# Side-chain swaps in a nanobody against a nitrite reductase subunit

An isoleucine on a strand, followed by a pair of aspartates, marks this site on the small subunit of nitrite reductase (NADH) from Actinomycetes. Every structure and binding effect described here is computed, not measured.

Target sequence: MITITEPVAARTWIPVCRLDDLEPGWGEAALIIDDHGAPAQVALFRLDDDNVYATSNTDPHTGAEVMARGIVGSRGDAPTVASPLHKEIYDLRTGAGLTDPELALRSYPVRLTDGTVELGLD

Starting nanobody: EVQLLESGGGEVQPGGSLRLSCAASGFAVSTSLMSWYRQAPGKQREWVSTILEGGNTYYAESVKGRFTISRDNAKNTLYLQMSSLRAEDTAVYYCAKNKVLIIIAGRVTPIDTYWGQGTLVTVKP

The two are predicted to dock like this:
């Protein structure tokens, strides 16, 4: 997986799971709790090529915490996830809404280190 | 220096109750992510409960409805009220300060955690 560089903020990388803990072609919800913030639900998606992407678990259309149950697919070279509720499709790399450009799904940096999936937090 | 000192463990009959305490120093419990863990003999340490800075609480499914996490900010002390105790609750209980807690696929991963020494709870068969 290629990490997109954030130009202005130092990132904290946290181990969230092993790659083998994720089923290829499926999402898995992670609850992240830190000592100063509200809990966040993050959806992790593993693709068949062992790339992993992370987004908010919040469906931008409905506000429901369901994106980990979305359908993973592709549009051209872009990996995608479709909402399980309304079928809106999002680019997993950027979070951009592909069926509704006014919607966006927050994405998180992800990297793979010796079989461990790490999530980048600000 | 962060220090955590558990107390209140002991021997109890099934169905009984105990209250565990964790006296903290070197940091404020009120602004920290605080947790209880337990480790039964021969088992891995497992997460029991967490309380956030804002007061929200979380529980492992195995203890939900029977255990209550709380704190006394004036005393800088974390508590675990245990009731309806069962033999499977027998364990050494640890107080912890977590920087980050991650829950995924039924597993809980603590990050940058300070641990207390533990207090033994024995529930008689």
């Amino acid at each position: 997986m290629i990490t997109i560089t954030e130009p202005v903020a130092a990132r904290t990388w946290i181990p969230v799971c092993r790659l083998d803990d994720l089923e290829p072609g499926w999402g898995e919800a992670a609850l992240i709790i830190d000592d100063h913030g509200a809990p966040a639900q993050v959806a992790l998606f593993r693709l068949d090529d062992d790339n992993v992407y992370a987004t908010s678990n919040t469906d931008p259309h409905t506000g429901a915490e369901v994106m980990a149950r979305g359908i993973v697919g592709s549009r051209g070279d872009a990996p995608t996830v479709a909402s399980p509720l309304h079928k809106e499709i999002y680019d997993l790399r950027t979070g951009a809404g592909l069926t509704d450009p006014e919607l966006a799904l927050r994405s998180y940096p992800v990297r793979l280190t010796d079989g461990t999936v790490e999530l980048g937090l600000d | 220096e962060v220090q955590l000192l558990e107390s209140g463990g002991g021997e109890v009959q099934p169905g009984g109750s105990l209250r565990l305490s964790c006296a903290a120093s070197g940091f404020a419990v009120s602004t920290s992510l605080m947790s209880w863990y337990r480790q039964a003999p021969g088992k891995q340490r497992e997460w029991v409960s967490t309380i956030l800075e804002g007061g929200n609480t979380y529980y492992a499914e195995s203890v939900k409805g029977r255990f209550t996490i709380s704190r006394d900010n004036a005393k800088n002390t974390l508590y675990l009220q245990m009731s309806s105790l069962r033999a499977e609750d027998t364990a050494v209980y640890y107080c912890a300060k977590n920087k980050v807690l991650i829950i995924i696929a039924g597993r809980v991963t603590p990050i940058d955690t300070y641990w207390g020494q533990g207090t033994l709870v024995t529930v008689k068969p």

Numbering runs sequentially along each chain, not by an antibody scheme. Each variant makes swaps in the incumbent, the best binder so far.

1. Binder Thr31 grazes target Asp35, while Ile103 in CDR3 packs against target Leu31 and hydrogen-bonds to it, backbone to backbone. Is T31I/I103L expected to enhance or reduce affinity? It is expected to do neither, so the incumbent stays. Leu103 keeps the bond and also reaches target Ile33, to no evident advantage.

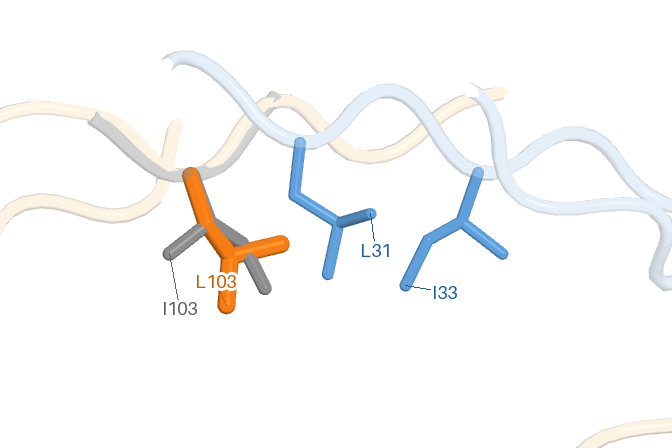
I103L beside target Leu31 and Ile33, with the old side chain gray, the new one orange and target residues blue. Throughout, dashed lines are the polar contacts of just the one model drawn; only those that persist from model to model count as bonds in the text.

2. Binder Ile104 rests on target Cys17, Glu28 and Ala30, and Ala105 brushes target Glu28 and Ala29. Does I104L/A105V compromise binding? Yes, predicted binding suffers badly. No reliable pose emerges, so contacts cannot show which swap is responsible.

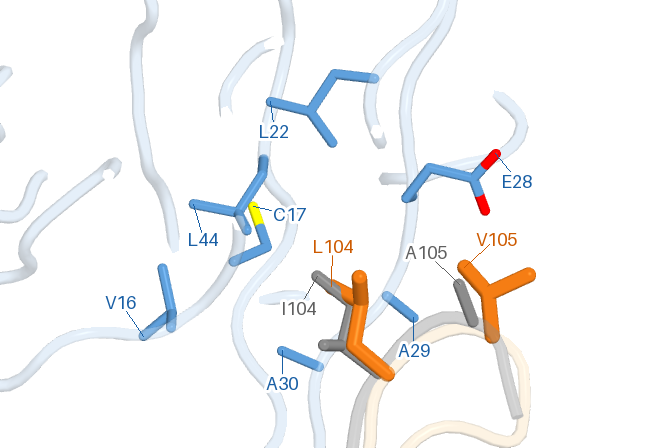
I104L/A105V with target Val16, Cys17, Glu28, Ala29 and Ala30.

3. Binder Glu53 skims target Asp35 and His36. How does predicted affinity change with E53S/I104S, which also replaces the isoleucine against target Cys17? It falls steeply, and no dependable pose remains. Small, polar serine plausibly leaves Ile104's patch uncovered, though neither swap is tested alone.

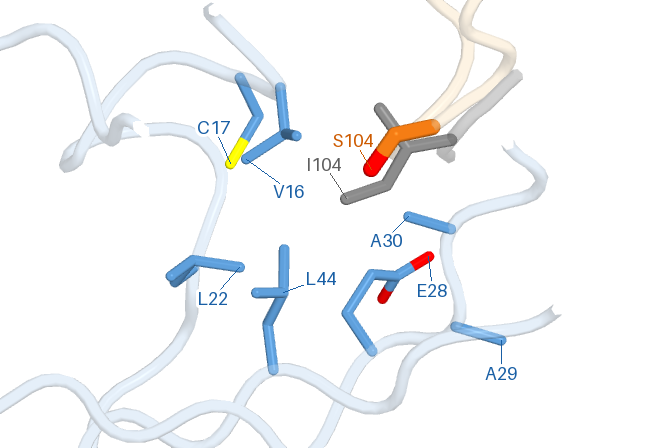
I104S with target Val16, Cys17, Glu28 and Ala30.

4. Binder Gly54 in CDR2 has no lasting target contact. Is G54S a gain, a loss or neutral for binding? Neutral, by prediction, and it is not kept. Ser54 likewise finds no stable partner, which may explain the result, although binder Tyr58 now meets target Leu31.

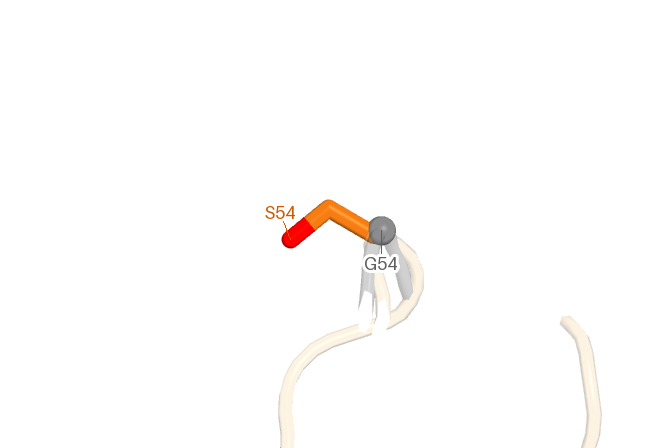
G54S, with the old binder laid onto the new pose and no target residue near enough to draw.

5. Binder Leu52 lies against target Ile33 and Pro39, and Ile103 against target Leu31. Does binding get worse or better with L52D/I103M? Much better, the prediction says, and this becomes the incumbent. Asp52 only grazes the old partners, while Met103 keeps the backbone bond and packing. Binder Tyr58 gains target Leu31, and Ile104 gains target Val16. Flexible methionine, less bulk at 52, or both may let the loops settle.

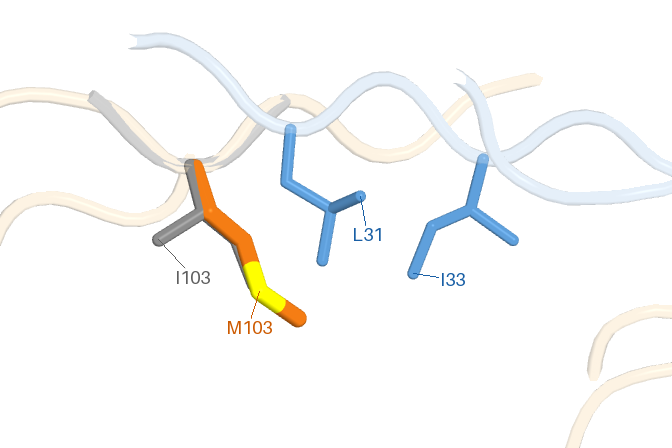
I103M with target Leu31 and Ile33.

6. Binder Ala105 scarcely reaches target Glu28 and Ala29. Is A105L expected to enhance or reduce affinity? It is expected to enhance it, and is carried forward. Leu105 lies against target Glu28 and the helix residue Asp21, so its length probably covers surface that alanine cannot.

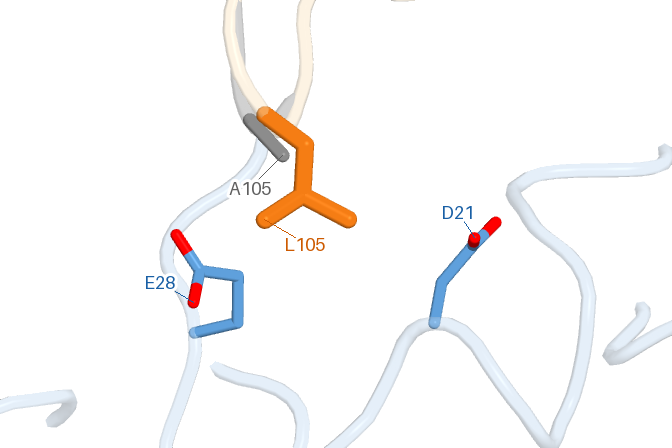
A105L with target Asp21 and Glu28.

7. Binder Val100 lightly touches target Ile14 and Ile32 through Asp34, while Leu101 bonds to the backbone of target Ile33. Does V100I/L101E compromise binding? Yes, the predicted damage is severe, with no trustworthy pose. One possibility is that glutamate brings unwelcome negative charge near target Asp34 and Asp35.

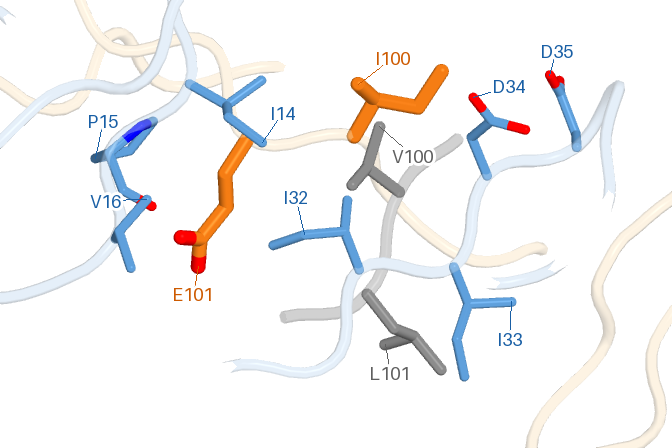
V100I/L101E laid onto the earlier pose, with target Ile14, Ile33, Asp34 and Asp35.

8. Binder Ile102 nestles against target Ile14, Val16 and Ile32; Met103 bonds to target Leu31 and covers both it and Ile33. What happens to predicted affinity with I102L/M103P? It drops sharply, and the binder cannot be placed with confidence. Proline lacks an amide hydrogen and restricts the backbone, so it probably disrupts strand pairing, though Leu102 may contribute.

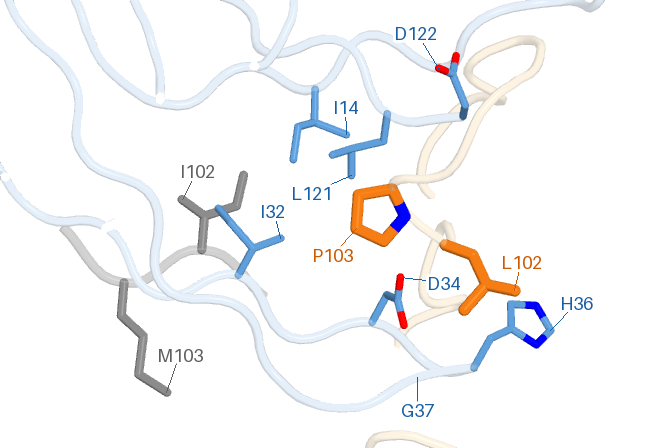
I102L/M103P laid onto the earlier pose, with target Ile14, Ile32 and Asp34.

9. Binder Glu53 just reaches target Asp35 and His36, and Val100 sits loosely by target Ile14 and Asp34. Is E53A/V100I a gain, a loss or neutral? A predicted gain, and the new incumbent. Ile100 now packs against target Ile14 and Asp34, while Ala53 brushes target Asp35. Fuller packing or reduced charge repulsion could be responsible. The result also points to L101E as the likelier trouble in variant 7.

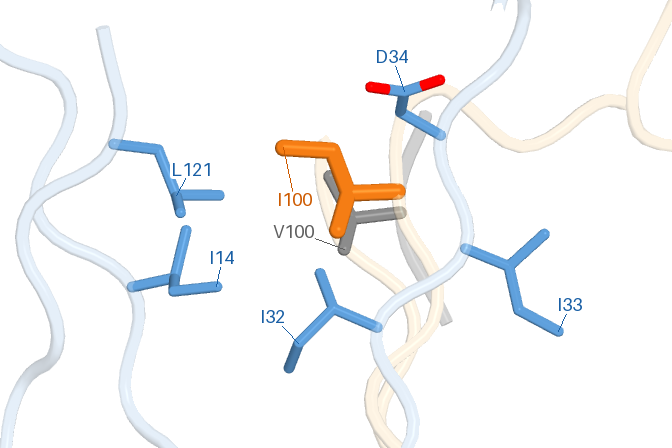
V100I with target Ile14, Ile32, Ile33 and Asp34.

10. Binder Ile102 sits among target Ile14, Val16 and Ile32. Does binding get worse or better with I102F? Worse, by prediction. Phe102 reaches target Ala30 and Leu119 but leaves Ile14, and binder Ile111 trades target Pro15 for Ile14. The ring seems to fit only by rearranging its surroundings.

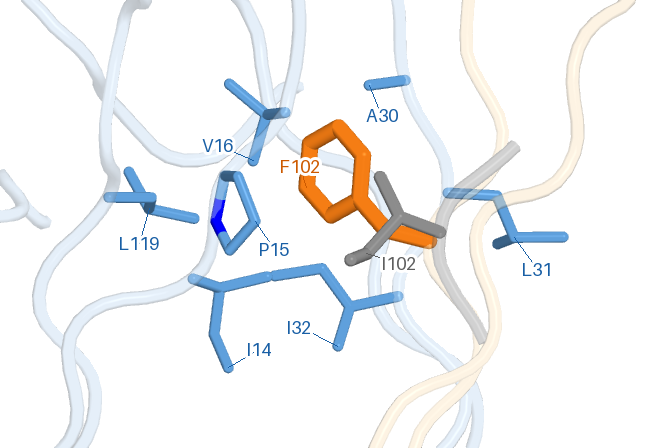
I102F with target Ile14, Val16, Ala30, Ile32 and Leu119.

11. Binder Asp52 grazes target Ile33 and Pro39, and Ile104 covers target Val16, Cys17, Glu28 and Ala30. Is D52T/I104Y expected to enhance or reduce affinity? It is expected to reduce it greatly. Thr52 skims target Ile33 and Tyr104 adds target Ala29, but binder Leu105 loses target Asp21. Tyrosine may crowd its neighbor, though its effect is not isolated.

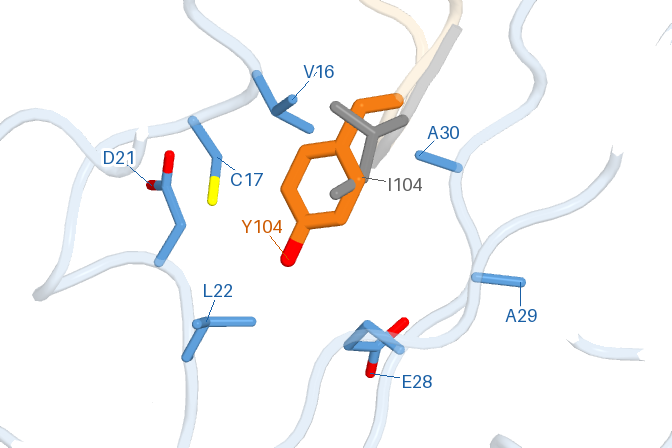
I104Y with target Val16, Cys17, Asp21, Glu28 and Ala29.

12. Binder Asp52 hardly meets target Ile33, whereas Met103 rests on it and on target Leu31. Does D52V/M103I compromise binding? Yes, modelled binding is far weaker. Val52 presses on target Ile33, Ile103 keeps its backbone bond but loses that residue, and binder Ile100 loses target Asp34. Packing from position 52 apparently cannot replace methionine's reach, or is itself harmful.

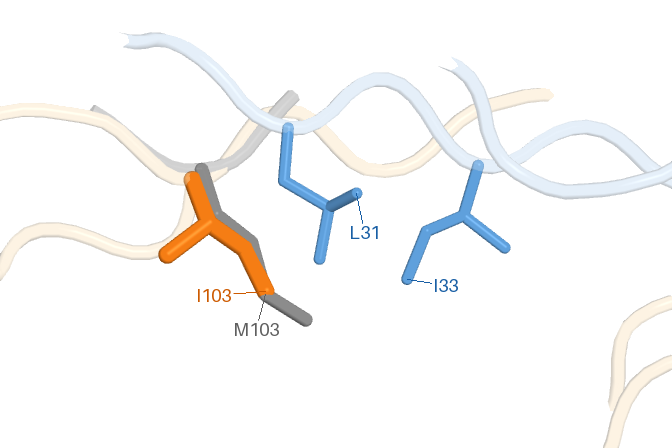
M103I with target Leu31 and Ile33.

13. Binder Ala53 brushes target Asp35. How does predicted affinity respond to A53S? It holds steady, and alanine stays. Ser53 makes only glancing contact with target Asp35 and Gly37, suggesting that either small residue suits this rim.

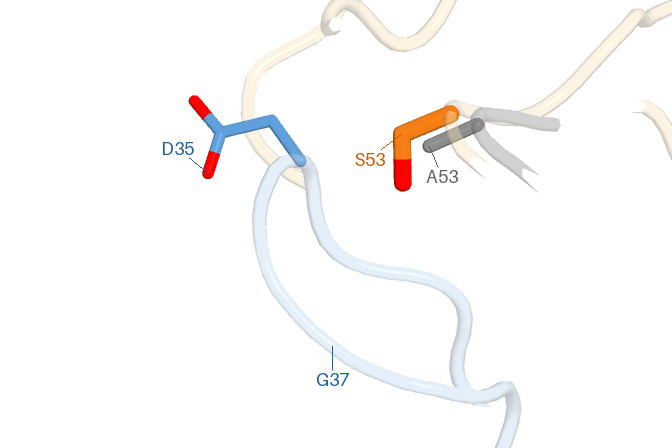
A53S with target Asp35 and Gly37.

14. Binder Leu33 in CDR1 leans on target Ile33, Asp34 and Asp35. Is L33W a gain, a loss or neutral? A large predicted loss. The pose shifts, Trp33 finds no consistent contact, and binder Ile100 leaves target Asp34. Tryptophan is probably too big for leucine's space.

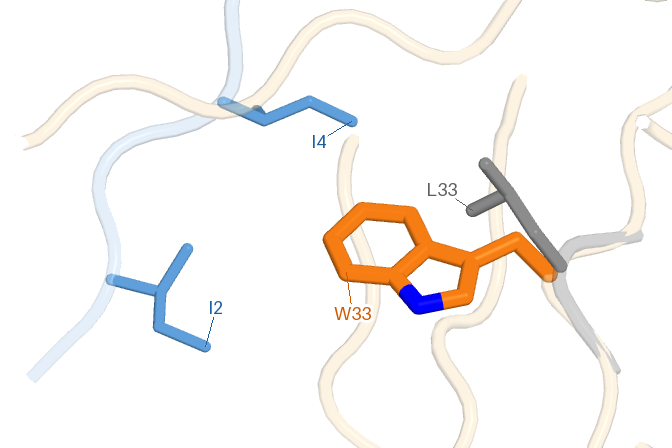
L33W, with the old binder laid onto the new pose, near target Ile2 and Ile4.

15. Binder Asp52 skims target Ile33 and Pro39, while Met103 spans target Leu31 and Ile33. Does binding get worse or better with D52F/M103I? It is predicted to get far worse. Phe52 settles on target Ile33, and Ile103 holds only target Leu31. As in variant 12, a greasy residue at 52 paired with Ile103 seems a poor combination.

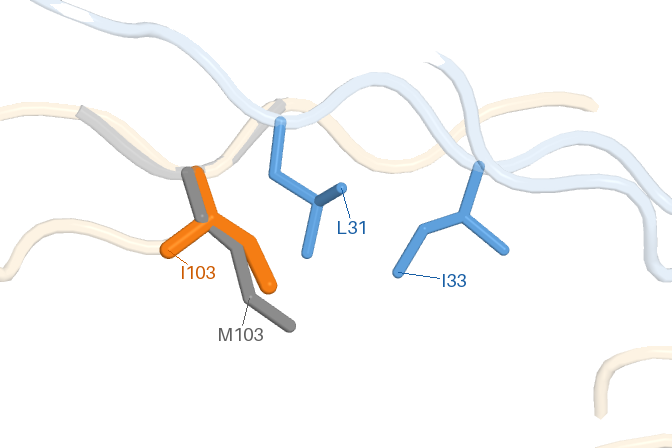
M103I beside target Leu31 and Ile33.

16. Binder Asn56 grazes target Pro39, and Leu101 pairs with the backbone of target Ile33. Is N56I/L101Y expected to enhance or reduce affinity? A large reduction is expected. Ile56 has no stable contact. Tyr101 keeps the bond and adds packing against target Ile33, but binder Ile102 loses target Ile32. The ring may unseat its neighbor, though N56I could share the blame.

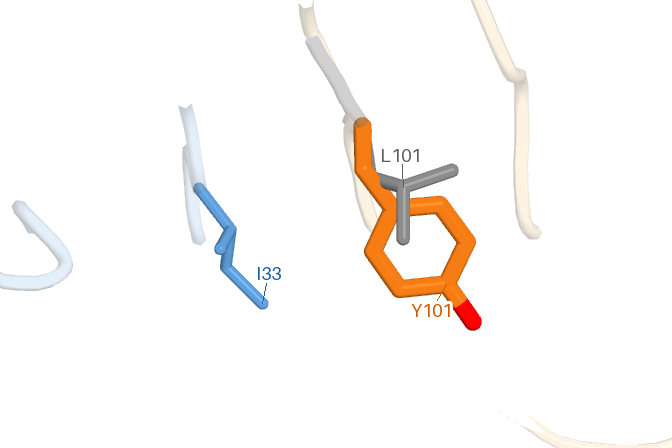
L101Y with target Ile33.

17. Binder Asp52 brushes target Ile33 and Pro39, and Asn98 just reaches target Asp35. Does D52A/N98I compromise binding? No, predicted binding is intact but no better, so the incumbent stays. Both new residues touch only lightly; binder Leu101 gains packing against target Ile33 as Ile100 loses target Asp34. The charge at 52 thus appears dispensable.

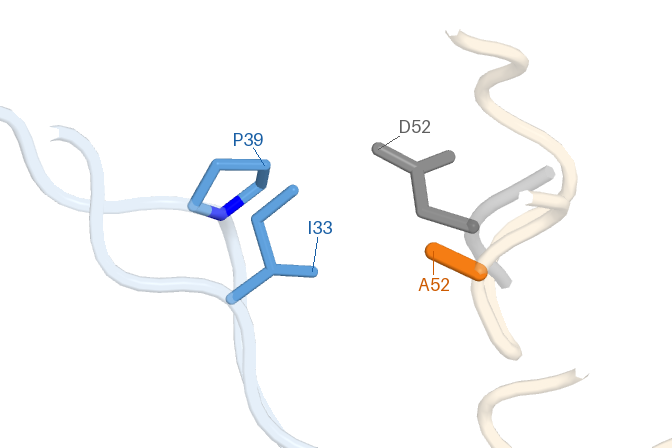
D52A with target Ile33 and Pro39.

The best design overall is variant 9, which carries L52D/E53A/V100I/I103M/A105L. It is predicted to bind far better than the start, with a confidently modelled interface.

Final sequence: EVQLLESGGGEVQPGGSLRLSCAASGFAVSTSLMSWYRQAPGKQREWVSTIDAGGNTYYAESVKGRFTISRDNAKNTLYLQMSSLRAEDTAVYYCAKNKILIMILGRVTPIDTYWGQGTLVTVKP

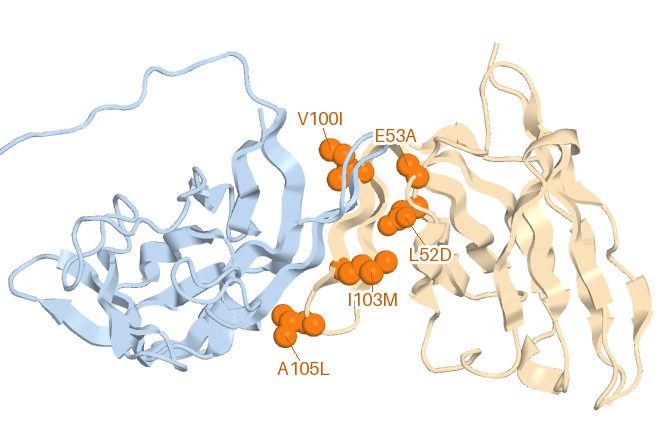
The final complex, with the target pale blue, the binder pale orange and side chains that differ from the start as orange spheres.

The predictions favor a CDR3 that runs along the target's strand and into the adjoining loop, with binder Lys99, Leu101 and Met103 bonding to the backbones of target Asp35, Ile33 and Leu31. Aliphatic side chains do most of the packing: isoleucine at binder positions 100, 102 and 104, and leucine at 105. Methionine at 103 is favored together with a small residue at 52, and alanine or serine suits 53. Around this core, binder Leu33 and Tyr58 meet target Ile33, binder Ile111 covers target Pro15, and binder Arg107 forms a salt bridge with target Asp21.

The predictions disfavor tryptophan at binder position 33 and phenylalanine at 102. On the less certain evidence of paired swaps, they also disfavor glutamate or tyrosine at 101, proline at 103, a bulky hydrophobic residue at 52 alongside Ile103, and leucine, serine or tyrosine at 104.